# Designing a minibinder against the lysozyme inhibitor LprI N-terminal domain-containing protein

The target is a lysozyme inhibitor LprI N-terminal domain-containing protein from Coriobacteriia, possibly a single domain of it.

Target sequence: MPRAKSYVTPTKDNLKKLENLAEQMEDFKLYKALCGKDVTERKRFEILWDTYKGLAEGDNTKVATDGRASLSSRYNENYKRWKQLSQWADTDTDSKYADFYAQERQMLEWYVTESLVDIYTALAE

Starting minibinder: MAEKLREVARRNRRDAERLRAEQRKEAAEIGDPRLVRIVEETYQEFLRSIEALEDLAEDVEAAE

Computed backbone of the complex, before any changes:
Amino acid sequence: MPRAKSYVTPTKDNLKKLENLAEQMEDFKLYKALCGKDVTERKRFEILWDTYKGLAEGDNTKVATDGRASLSSRYNENYKRWKQLSQWADTDTDSKYADFYAQERQMLEWYVTESLVDIYTALAE
Amino acid sequence: MAEKLREVARRNRRDAERLRAEQRKEAAEIGDPRLVRIVEETYQEFLRSIEALEDLAEDVEAAE
């Protein structure tokens, strides 16, 4: 199998769903992060991680709040790993290693977008 | 809600296994066993995240 990026298409689909959901819910910070032409991919995912952190720690969402402490702990570990892989991808001069770290980072990007779509879909219903 | 969360967890487990297999192939092509370790660490974090989702499903069911 060529370097199949089985997480790339689902991540792109979820980013589009989140754009539509953010507009519907008048979450203009998230909406601008998803559709803004001056927003880098790195900055976009920083905003997505911050959005997820707020939902995992907040008591004011309509999503069920049970188990939030467990989700908050998982947010912290996954965000730290995403940052670490980003740094390795940015600083390694060997392109095959930098590409590998970027691919591994993209799996965490799939995770956060999947999670946000699930939460925002529940809120929009 | 609890069953929908469990469906998400089952889907996430299948996806995590598939992503692990894809990245293990990439690591093997490079031939550096440290990269295999990185793949396994990511997979373990996904498993822990999925367990947190399953714990949430239990809490939701108990609250019904």

All structures and binding outcomes here were computed, and none was tested by experiment.

## The polar stretch of helix 2

Round 1 introduced D55Y into the binder's helix 2, with a neutral influence on predicted binding. D55 had only grazed the target's S70, and tyrosine did little more, brushing G67 and S70. A large ring evidently offered little where it had so little surface to rest on. The starting sequence remained the working design.

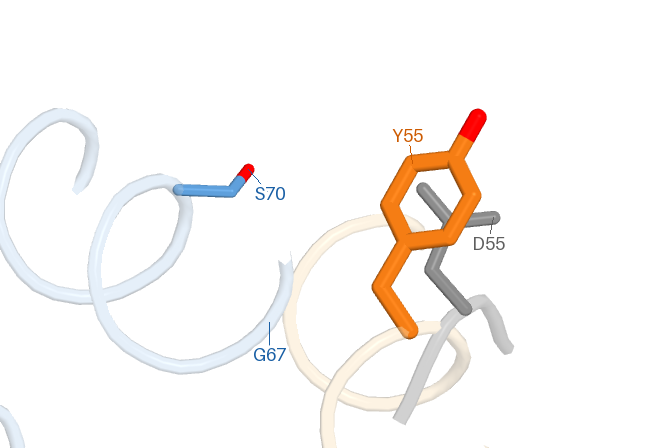
D55Y beside the target's G67 and S70, with the old side chain gray, the new one orange and target residues blue. Throughout, dashed lines are the polar contacts of just the one model drawn; a bond that most other predictions lack is treated as absent in the text.

In round 2, S49N was predicted to outperform the working design. The binder's S49 had lain against the target's R74 and Y111 and hydrogen-bonded to N78. Asparagine kept the Y111 contact and bonded to both R74 and N78. Its amide reaches farther than a serine hydroxyl and has separate donor and acceptor groups, which probably suited these polar neighbors. S49N was carried forward.

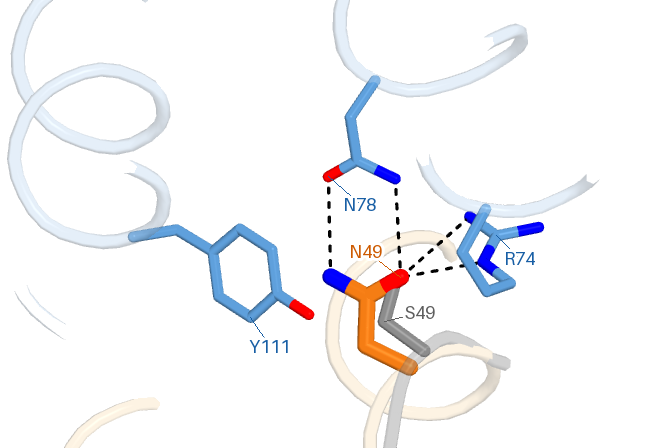
S49N with the target's R74, N78 and Y111.

Round 3 made E45Q, one turn back along the helix, giving a binder likely on par with the working design. E45 had formed a salt bridge with the target's R74 but sat near the like-charged E77. Glutamine gave up both the attraction and the repulsion and hydrogen-bonded to N78. Meanwhile, the binder's R48 paired with E77, and N49 lost its bond to R74. Gains and losses apparently canceled, and E45 stayed.

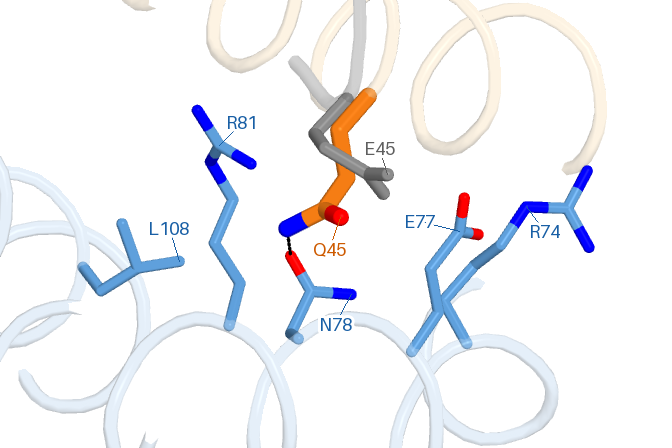
E45Q with the target's R74, E77, N78, R81 and L108.

In round 4, N49T pushed predicted binding downward. Threonine behaved much as serine had, touching the target's R74 and Y111 but hydrogen-bonding only to N78. A short hydroxyl side chain seemed unable to replace the amide, so N49 was retained.

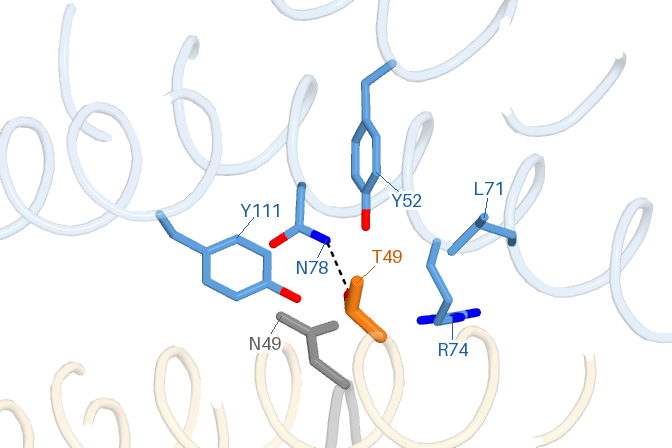
N49T with the target's Y52, L71, R74, N78 and Y111.

## The start of helix 2 and the aromatic patch

Against the working design, L35V in round 5 was predicted to leave binding essentially unchanged. The binder's L35 rested on an aromatic patch formed by the target's Y97, F100 and Y101. The shorter valine no longer reached Y101, suggesting that this contact was dispensable. Leucine stayed.

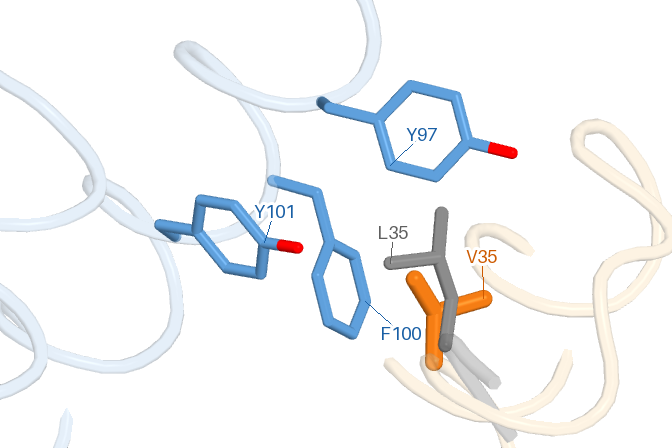
L35V with the target's Y97, F100 and Y101.

Round 6 placed L35F at the same site, and it disfavored binding in the prediction. Phenylalanine touched the same target rings as leucine, so the contacts did not explain the decline. Its rigid bulk may have fitted less comfortably. The mutation was dropped.

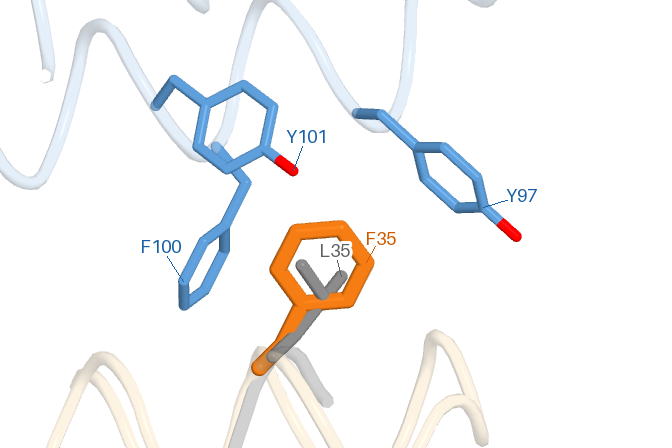
L35F with the target's Y97, F100 and Y101.

In round 7, I38Y was predicted to underperform the working design. The binder's I38 had nestled among the target's W88, F100, Y101 and E104, with a backbone hydrogen bond to R81. Tyrosine touched only L85 and W88, the R81 bond disappeared, and the binder's nearby T42 lost its bond to E104. The ring was probably too large for the space isoleucine filled, and I38 was kept.

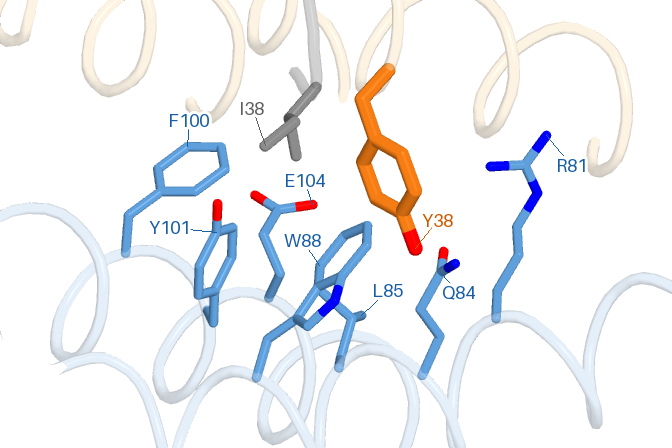
I38Y with the target's R81, Q84, L85, W88, F100, Y101 and E104.

Round 8 tested L35M, which likely bound about as well as the working design. Methionine preserved leucine's contacts with the target's Y97, F100 and Y101. A flexible nonpolar chain could apparently adapt to the patch without improving on leucine, so it was not adopted.

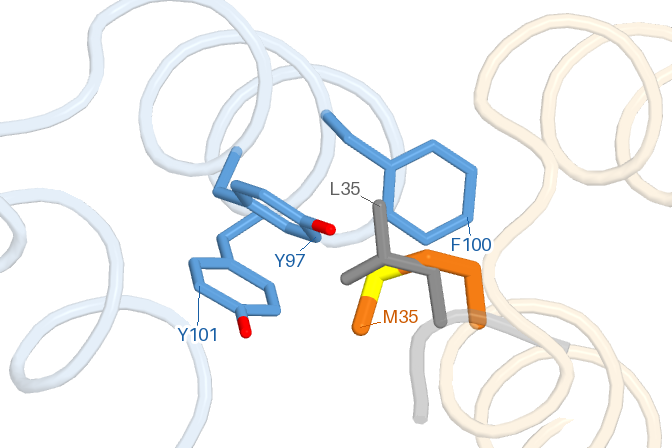
L35M with the target's Y97, F100 and Y101.

In round 9, V39K lowered predicted binding. The binder's V39 had leaned on the target's F100. Lysine kept that contact and added a salt bridge to E104, but the binder's Q23 lost its own bond to E104, and R18 and E22 lost theirs to the target's S6. The new ion pair may not have repaid those losses or the cost of stripping water from a charge beside an aromatic ring. V39 stayed.

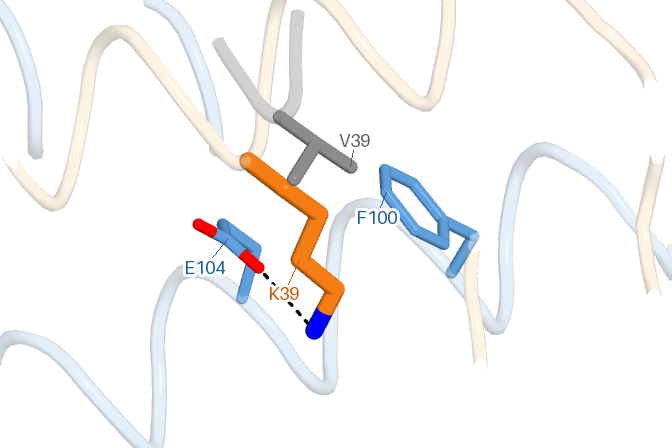
V39K with the target's F100 and E104.

## Helix 1 and the middle of the interface

Round 10 introduced Q23M into helix 1 and was predicted to make a better binder than the working design. Q23 had hydrogen-bonded to the target's Q103 and E104 and touched M107. Methionine surrendered those bonds but lay against all of these residues and reached F100 as well. Nonpolar contact between F100 and M107 was apparently worth more than the polar bonds, even though the binder's R18 and E22 also let go of the target's S6. Q23M joined S49N in the working design.

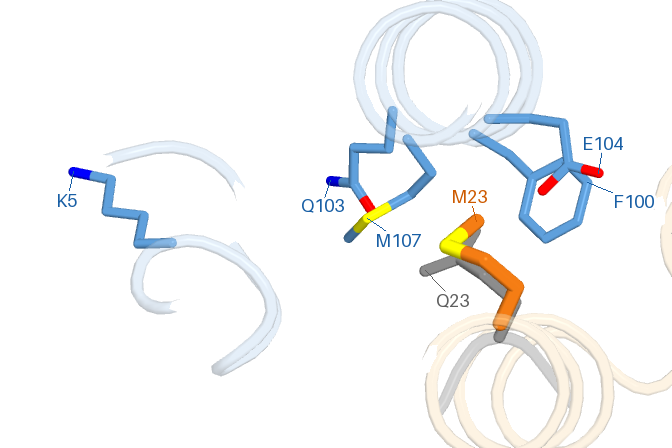
Q23M with the target's K5, F100, Q103, E104 and M107.

In round 11, M23F disfavored binding according to the prediction. Phenylalanine kept methionine's target partners and added Y7, while the binder's L5 and E45 lost contacts farther away. The local contacts gave no clear cause, though a stiff ring may have shifted the helix where a flexible chain could conform. M23 was retained.

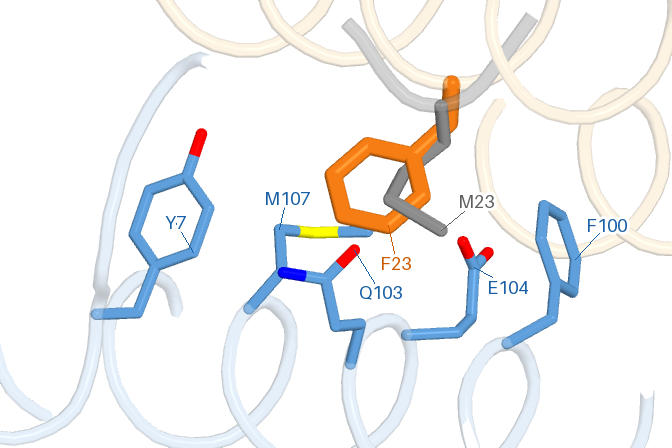
M23F with the target's Y7, F100, Q103, E104 and M107.

Round 12 made F46W, midway along helix 2, and it was predicted to fall short of the working design. F46 sat against the target's L108 and Y111. Tryptophan held both and added a hydrogen bond to N78, but the binder's M23 lost touch with F100 and Q103. The larger ring seemed to disturb packing elsewhere, so F46 stayed.

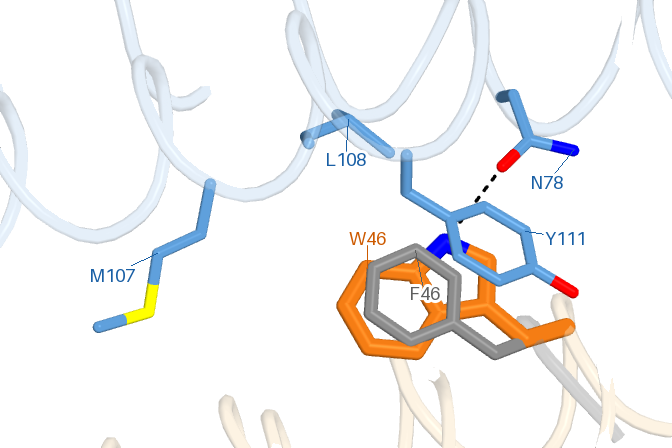
F46W with the target's N78, M107, L108 and Y111.

In round 13, R11Q in helix 1 gave a binder likely equal to the working design. R11 had formed a salt bridge with the target's D118, whereas glutamine found no lasting partner. The bridge evidently contributed little, as is common for ion pairs exposed to water. The working design kept R11.

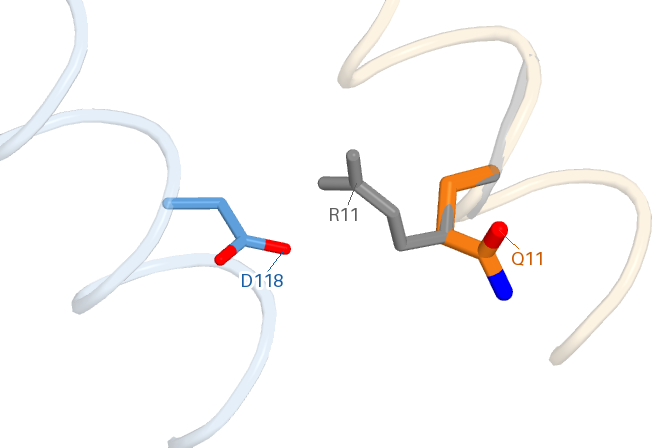
R11Q with the target's D118.

## Along both helices

Round 14 returned to helix 2 with N49Y, which drove predicted binding sharply downward. Tyrosine abandoned asparagine's hydrogen bonds to the target's R74 and N78, reaching instead toward L71, Y111 and S115. It bonded to S115, while the binder's N12 lost its own bond to that residue. The long ring probably overshot the polar site, and the mutation was discarded.

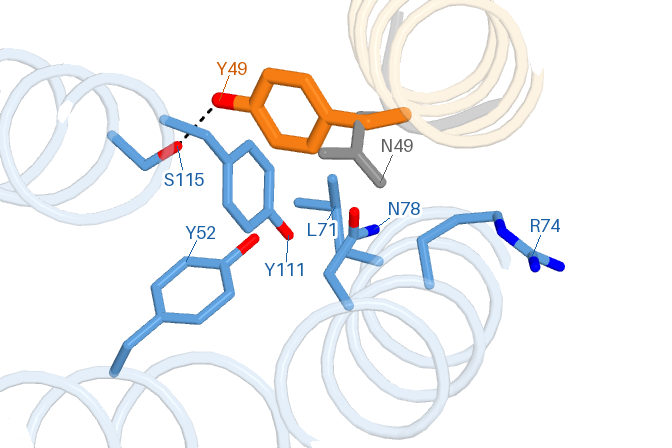
N49Y with the target's Y52, L71, R74, N78, Y111 and S115.

Against the working design, I38W in round 15 was predicted to leave a far poorer binder. Tryptophan touched the target's R81 and L85 and hydrogen-bonded to Q84, but lost isoleucine's contacts with W88 and Y101 and its backbone bond to R81. The binder's M23 also slipped from F100 and Q103. As with tyrosine, the likely cause was a ring too large for the site. I38 remained.

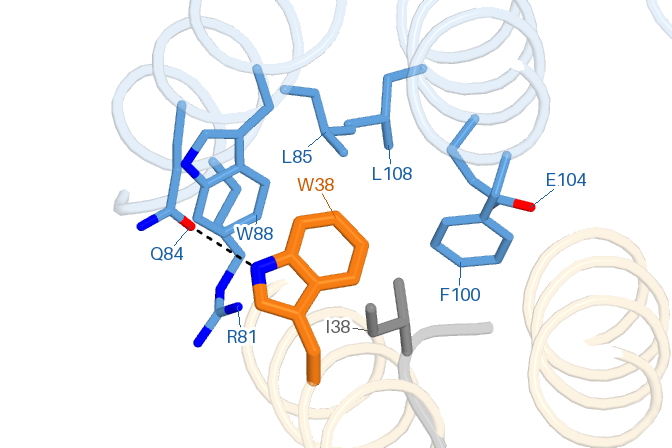
I38W with the target's R81, Q84, L85, W88, F100, E104 and L108.

In round 16, N49L strongly disfavored predicted binding. Leucine touched the target's R74, Y75, N78 and Y111, but its side chain could not hydrogen-bond to any of them. Because leucine is close to asparagine in size, this result pointed to a need for polar chemistry as well as fit. N49 was kept.

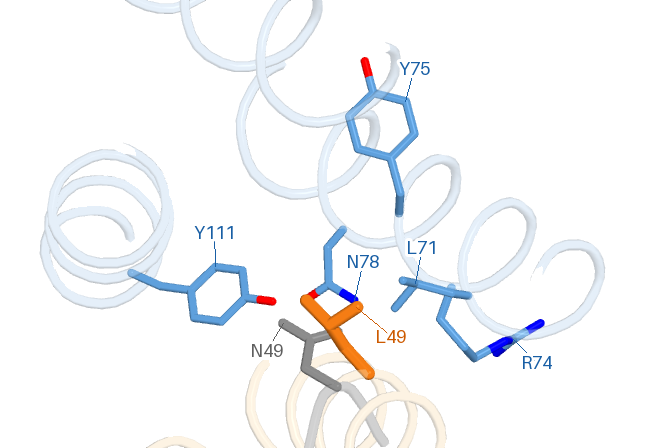
N49L with the target's L71, R74, Y75, N78 and Y111.

Round 17 introduced L35P, which was predicted to match the working design. Like valine, proline kept the target's Y97 and F100 and gave up Y101, while the binder's I38 gained contact with F100 and E104. Proline usually disrupts helices, but position 35 lay near the start of helix 2, where it is more readily tolerated. L35 stayed.

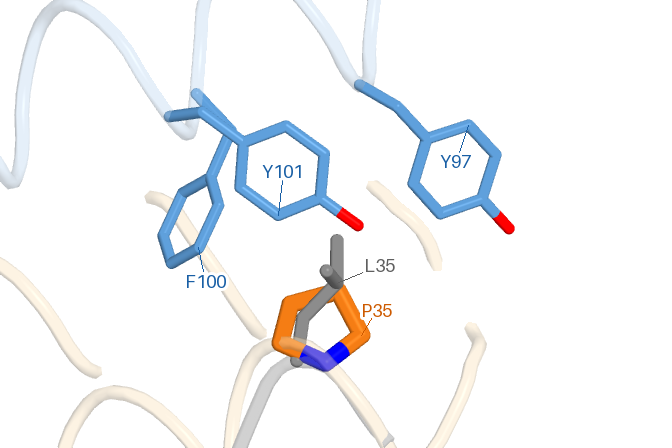
L35P with the target's Y97, F100 and Y101.

In round 18, L19D in helix 1 gave what was likely a much poorer binder than the working design. L19 had covered the target's M107, W110 and Y111. Aspartate formed a salt bridge with the target's K5 and a hydrogen bond to Y7, but lost W110 and Y111. These polar gains probably could not offset placing a charge against a hydrophobic surface, and L19 was retained.

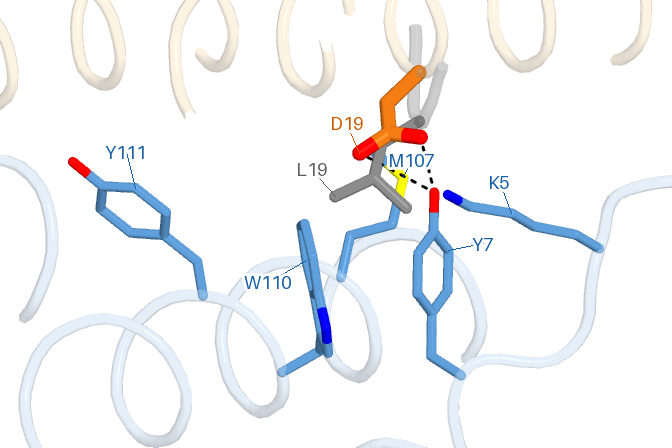
L19D with the target's K5, Y7, M107, W110 and Y111.

## What the target wants from a binder

The best design carried S49N and Q23M. It was predicted to bind far better than the starting sequence, with a confidently modeled interface.

Final sequence: MAEKLREVARRNRRDAERLRAEMRKEAAEIGDPRLVRIVEETYQEFLRNIEALEDLAEDVEAAE

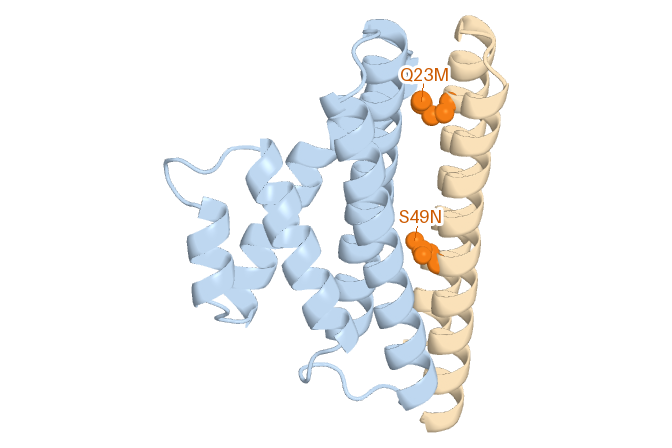
The final complex, with the target pale blue, the binder pale orange and side chains that differ from the start shown as orange spheres.

The predictions favored nonpolar side chains of moderate size along the target's hydrophobic surface: leucine at binder position 19 against M107, W110 and Y111, methionine at 23 between F100 and M107, isoleucine at 38 against W88 and Y101, and valine at 39 on F100. Phenylalanine at 46 suited L108 and Y111. Beside the target's R74 and N78, they favored a compact hydrogen-bonding amide, with asparagine at 49 ahead of serine, threonine, leucine and tyrosine.

Other binder positions were more forgiving. Position 35 accepted leucine, valine, methionine or proline, and the mutations tried at 11, 45 and 55 made little predicted difference.

The predictions argued against aromatic rings at 23, 35, 38 and 49, a larger ring at 46, and charges such as aspartate at 19 or lysine at 39. A new hydrogen bond or salt bridge did not improve predicted binding when it came at the expense of the surrounding fit.